Mutating a nanobody against a Moraxella HMA domain-containing protein

The target was an HMA domain-containing protein from Moraxella, possibly just one domain of it. The site spanned a helix, a strand and neighbouring loops, including the amino terminus.

Target sequence: MSVKTLVFGIDGMTCNACVNGVTKAIMAVDGVVSCEVSLDDALATVGFDDELTNELALKQAVADAGYEVD

Starting nanobody: QVKLQESGGGLVQPGGSLRLSCASSVPIIRFVLMGWYRQAPGKQRELVAGIYRSGGILYADSVKGRFTISRDDAKNTVFLQMNSLTTEDTAVYYCNAVELDDDGVDYYWGQGTQVTVSS

Modelled complex:
């Protein structure tokens, strides 16, 4: 297991429902181990296994859920 | 109410084996991910192994090849077989489960089981 950390920006999160939606979208991806979404910082911090998923897939999952990735 | 109960910890000599179990009060097919974390005194809790509902498995590099995670959906239980134990494996081992629901993500933790590897 090579657990990597990805930090990226997410535009348009204005409430806890948005934070929960982003968190759920990321945690649904196989390979994700942890996800912390900060409304105040407009950032997601994702721990993941790079043998099971990757940065592009994680960002795409957020985009597919309707949120804008920086 | 989801409850996770670990068992199988104890005292073992270096080179020995233990098998941990995590019994869930609800069907484990509800969880997208179940796994084991451990925390040694004075250290941060660290991921040891995880198993996804889809069948994907991950291991920390420090345990790869020595530990095996598995699940039995009929028994609502996840197992951690620990072989070739060393003193560096001494820790409290926690079962963790992740569930996705309409409002987001729910995390559940067991109470922990002590594993002590000592001569």
């Amino acid at each position: 297991m090579s657990v990597k950390t990805l930090v990226f920006g997410i535009d348009g999160m204005t409430c806890n429902a948005c934070v929960n939606g982003v968190t759920k979208a990321i945690m649904a991806v196989d390979g994700v181990v942890s996800c912390e979404v900060s409304l105040d910082d407009a950032l997601a911090t994702v721990g993941f296994d790079d043998e099971l998923t990757n940065e592009l897939a994680l960002k795409q999952a957020v985009a597919d859920a309707g949120y804008e990735v920086d | 109410q989801v409850k996770l109960q670990e068992s199988g910890g104890g005292l073992v000599q270096p080179g020995g084996s233990l098998r941990l179990s995590c019994a869930s009060s609800v069907p484990i097919i509800r969880f997208v991910l179940m796994g084991w974390y451990r925390q040694a005194p004075g250290k941060q809790r660290e991921l040891v192994a995880g198993i996804y509902r889809s069948g994907g498995i991950l291991y920390a590099d420090s345990v790869k090849g020595r530990f095996t995670i598995s699940r039995d959906d009929a028994k609502n239980t996840v197992f951690l077989q620990m072989n070739s134990l060393t003193t560096e494996d001494t820790a409290v081992y926690y079962c963790n489960a992740v569930e996705l629901d309409d409002d987001g993500v729910d995390y559940y933790w067991g109470q922990g089981t002590q594993v002590t590897v000592s001569s």

All structures and outcomes were computed rather than measured, with each effect judged from a model's assessment of the predicted interface. Numbering runs sequentially along each chain and follows no antibody scheme.

In the starting nanobody's CDR2, Y52 hydrogen-bonded to the backbone of target G31 and V32, and S54 to target D30. In CDR3, L100 and V105 lay against the target helix, while the backbones of D101 and D103 bonded to target K24 and N20, respectively. Binder L47, L58, Y59 and D61 gathered around target M1, and framework K64 formed a salt bridge with target E51.

The first candidate, V32Y+S54P, was predicted to bind far more weakly than the start. Binder V32 in CDR1 had only grazed target M27, and the mutant could not be placed reliably. Proline cannot supply serine's hydrogen bond to target D30, and tyrosine may have been too bulky, but neither mutation was tested alone.

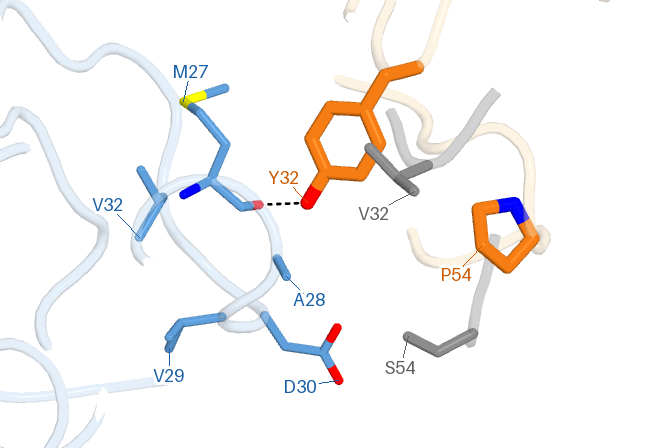
V32Y+S54P near target M27 and D30, with old side chains gray, new ones orange and target residues blue. Each close-up shows one of several predicted models, with close polar atoms joined by dashes; the text goes by what most predictions agree on, which may be fewer bonds.

Y52N+D102Q also had far lower predicted affinity, and no dependable complex emerged. Binder D102 had scarcely met target K24, whereas Y52 had rested on target D30, G31 and L52 besides making its backbone bonds. Losing the tyrosine was therefore the likelier cause.

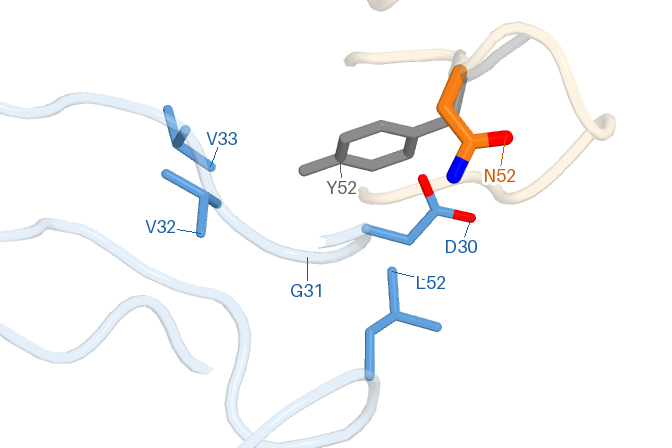
Y52N overlaid on the earlier pose, beside target D30, G31 and V32.

G56T was predicted to bind more tightly and became the working design. Glycine at this CDR2 position had made no lasting contact. Threonine hydrogen-bonded to target D30 and leaned on target L52, suggesting that its hydroxyl and methyl suited this partly polar, partly hydrophobic spot. Binder L58 lost its contact with target D49.

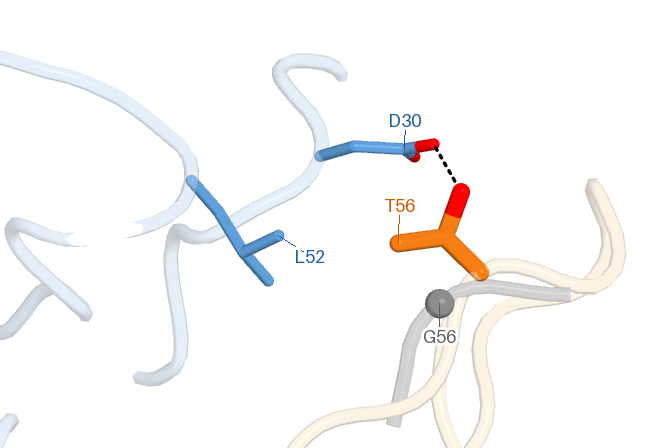
G56T with target D30 and L52.

Y59G+L100T left predicted affinity about the same and was not kept. Binder Y59 had no stable contact in the working design, while glycine made a backbone hydrogen bond with target M1. In CDR3, threonine kept leucine's contact with target M27 but lost A28. Binder D102 gained a salt bridge to target K24 as binder K64 lost its own, so gains and losses may have cancelled.

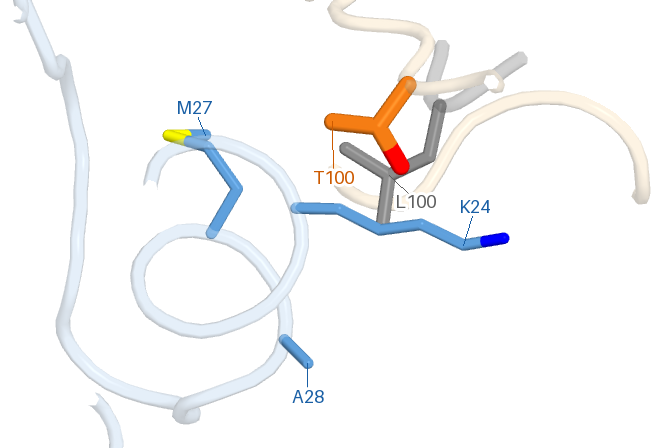
L100T with target K24, M27 and A28.

With Y52F+S54Y, predicted binding was far weaker. Phenylalanine still lay on target D30 and G31, but the bonds to the target backbone were gone. Binder Y54 found no consistent partner in place of serine's bond to D30. Either loss could have mattered.

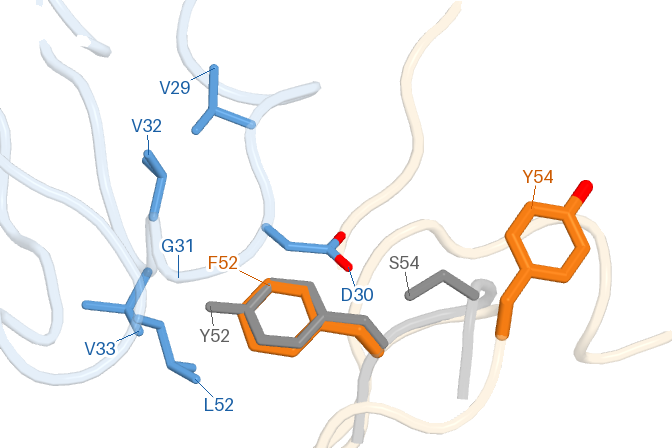
Y52F+S54Y beside target D30, G31 and V32.

V32K+T56R gave far lower predicted affinity, with no reliable placement on the target. Positive charges near target D30 might seem attractive, but these long side chains may not have fitted where valine had grazed target M27 and threonine had met D30 and L52.

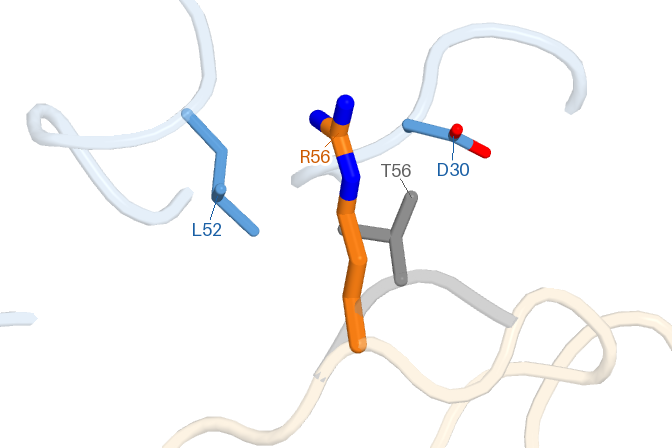
T56R with target D30 and L52.

The CDR3 mutation G104S was predicted to bind more weakly. Neither residue did more than brush the target. Binder V105 lost contact with target M27, although D102 gained a backbone bond to target K24. Glycine may have allowed a loop shape that serine disfavored.

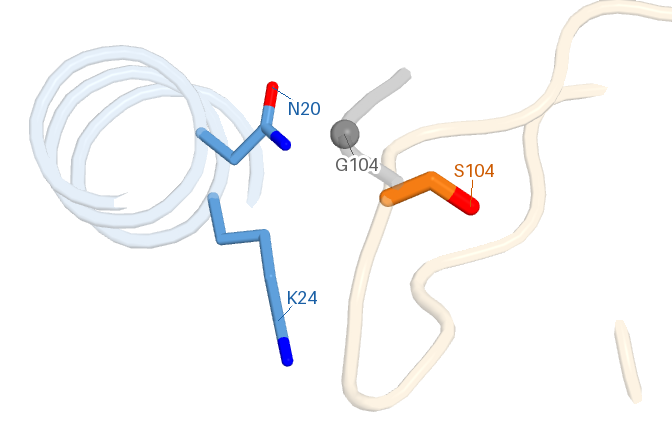
G104S near target N20 and K24.

V32Q+I57T had far higher predicted affinity, and both mutations joined the working design. Where valine had hardly reached target M27, binder Q32 lay against target A28 and hydrogen-bonded to its backbone and to target D30. In CDR2, position 57 went from no stable contact to a faint one with target L52. Glutamine's reach and neutral amide were the likelier explanation, though no candidate separated the pair.

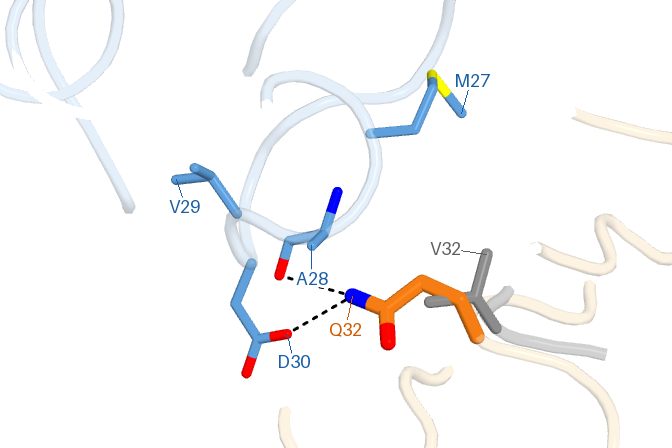
V32Q with target M27, A28 and D30.

For L58I+L100F, predicted affinity was far lower. Isoleucine kept leucine's contacts with target M1 and L52, and phenylalanine added target K24 to M27 and A28. However, binder Q32 lost its packing on A28 and its bond to target D30, and binder V105 left M27. The larger ring may have displaced its neighbours.

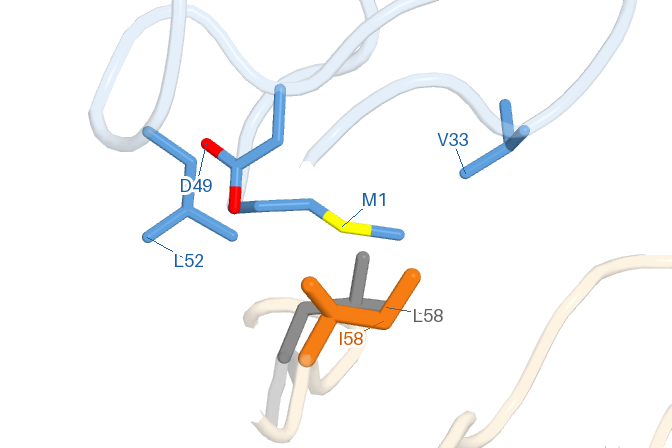
L58I among target M1, V33, D49 and L52.

L100F+G104S was predicted to bind more weakly. Phenylalanine again reached target K24, and serine's backbone bonded to target N20, but binder Q32 lost the same two interactions and V105 left K24. This repeated disturbance pointed to L100F, although G104S had also been unfavorable alone.

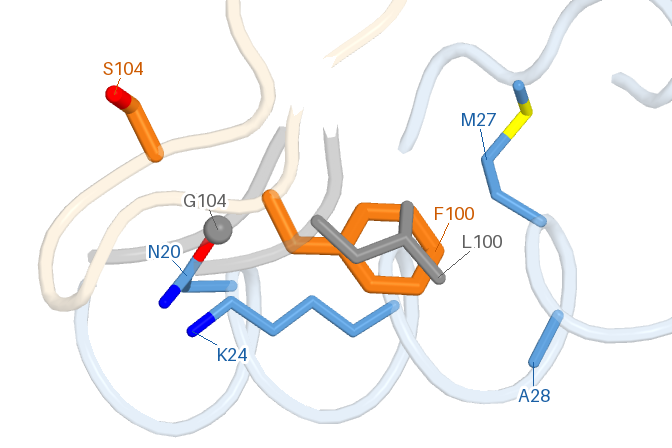
L100F+G104S along target N20, K24, M27 and A28.

L33A+Y107R lowered predicted affinity greatly. In CDR3, tyrosine had only skimmed target M27 and C35, whereas arginine bonded to the backbone of target V33. In CDR1, alanine lost leucine's light contacts with target V32 and V33. These small changes did not explain so large a drop.

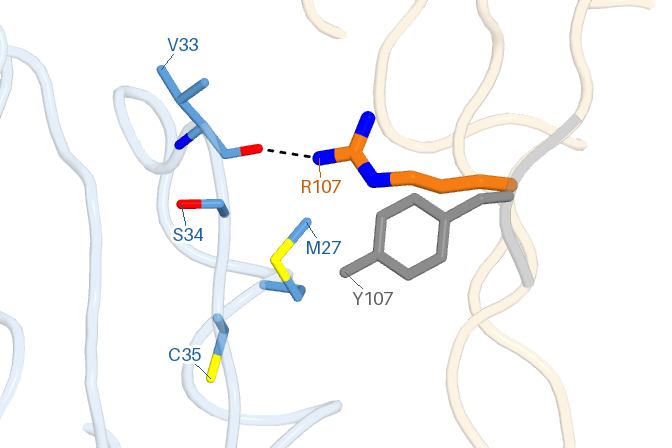
Y107R near target M27, V33 and C35.

The candidate Y52Q+D101E was predicted to bind far more weakly. Glutamate preserved the backbone bond to target K24. Glutamine still bonded to target G31, but lost tyrosine's packing there and its bond to target V32. Binder Q32 and K64 also lost interactions. A flexible amide seemed a poor substitute for a rigid ring tipped with a hydroxyl.

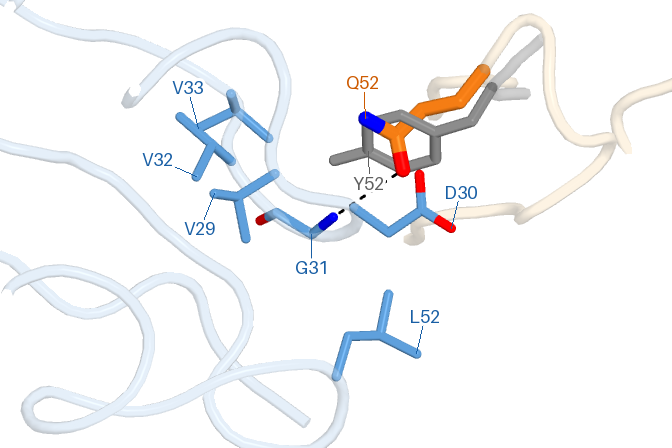
Y52Q beside target D30, G31 and V32.

Predicted affinity was essentially unchanged by L33F+V98F, which was not carried forward. In CDR3, F98 added target V33 to valine's contact with target M27, while binder F33, like leucine, made only glancing contact. Binder Y107 settled against M27, but V105 lost target K24. The extra bulk appeared to be tolerated without net benefit.

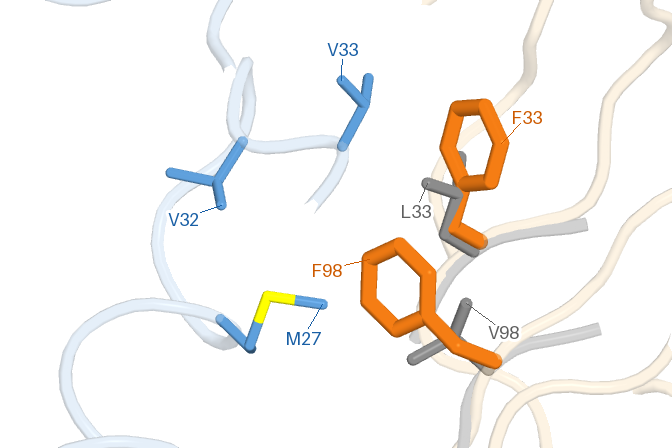
L33F+V98F with target M27, V32 and V33.

T56V+Y107R was predicted to bind more tightly and became the working design. By then binder T56 no longer bonded to target D30, so the similarly shaped, nonpolar valine plausibly suited the remaining contact with target L52. Arginine again bonded to the backbone of target V33, and binder Q32 gained a bond to that of target M27. Neither mutation could be credited alone, but the result cast suspicion on L33A in the earlier pair with Y107R.

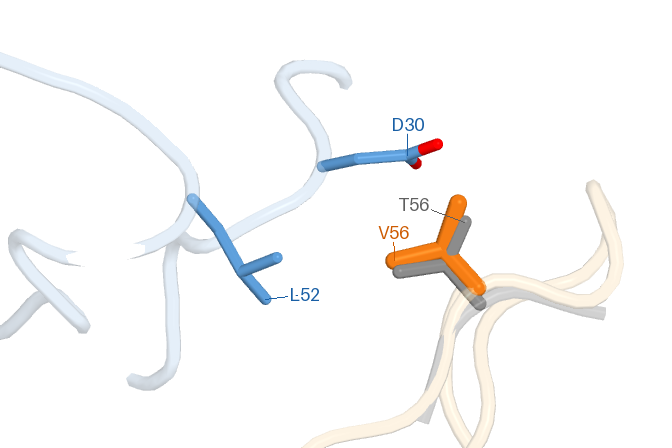
T56V with target D30 and L52.

L58I alone made no appreciable difference to predicted affinity and was not kept. Isoleucine added target D49 to the contacts with M1 and L52, while binder Q32 lost its bond to target M27. This tolerance further implicated the phenylalanine in L58I+L100F.

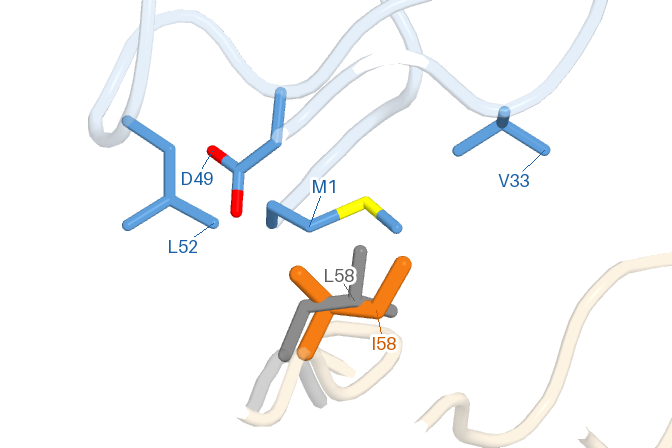
L58I beside target M1, D49 and L52.

Y52H+D101Q had far lower predicted affinity, and its binding position was uncertain. Binder D101 had bonded to target K24 through its backbone, which glutamine could in principle also do. More probably, the shorter histidine could not reproduce tyrosine's bonds to target G31 and V32.

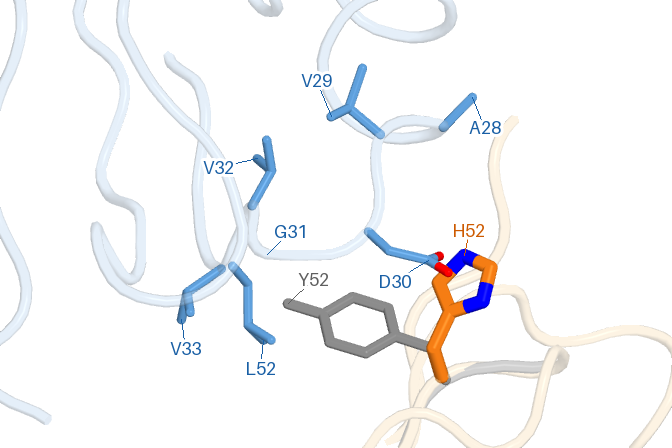
Y52H overlaid on the earlier pose, near target D30, G31 and V32.

The best design overall carried V32Q+G56V+I57T+Y107R. It was predicted to bind far more tightly than the start, with a confidently modelled interface.

Final nanobody: QVKLQESGGGLVQPGGSLRLSCASSVPIIRFQLMGWYRQAPGKQRELVAGIYRSGVTLYADSVKGRFTISRDDAKNTVFLQMNSLTTEDTAVYYCNAVELDDDGVDRYWGQGTQVTVSS

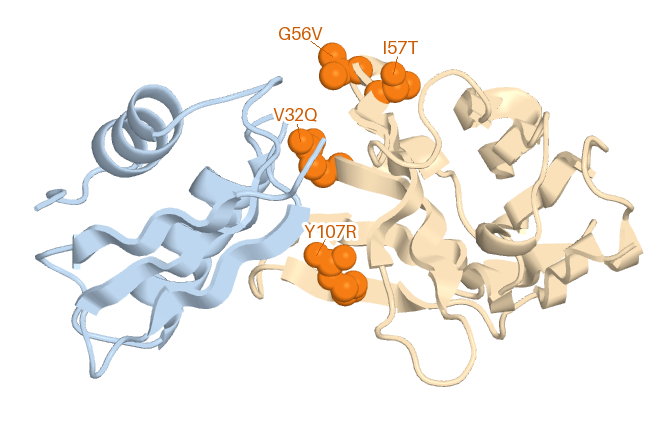
The whole final complex, with the target pale blue, the binder pale orange and side chains that differ from the start as orange spheres.

The predictions favored a binder that hydrogen-bonded to the target's exposed backbone between M27 and V33, using glutamine at binder position 32, tyrosine at 52 and arginine at 107, with Q32 and S54 also engaging target D30. Around these bonds they favored modest hydrophobic side chains: binder V56 on target L52, binder L47 and L58 on target M1, and binder V98, L100 and V105 along the helix around target M27. Glycine was preferred to serine at binder position 104, and leucine or phenylalanine was acceptable at 33.

The predictions argued against replacing binder Y52 or S54, placing long positive side chains at 32 and 56, putting a ring at 32 or 100, or shrinking 33 to alanine. These mutations were all tried in pairs, so each warning remained an inference.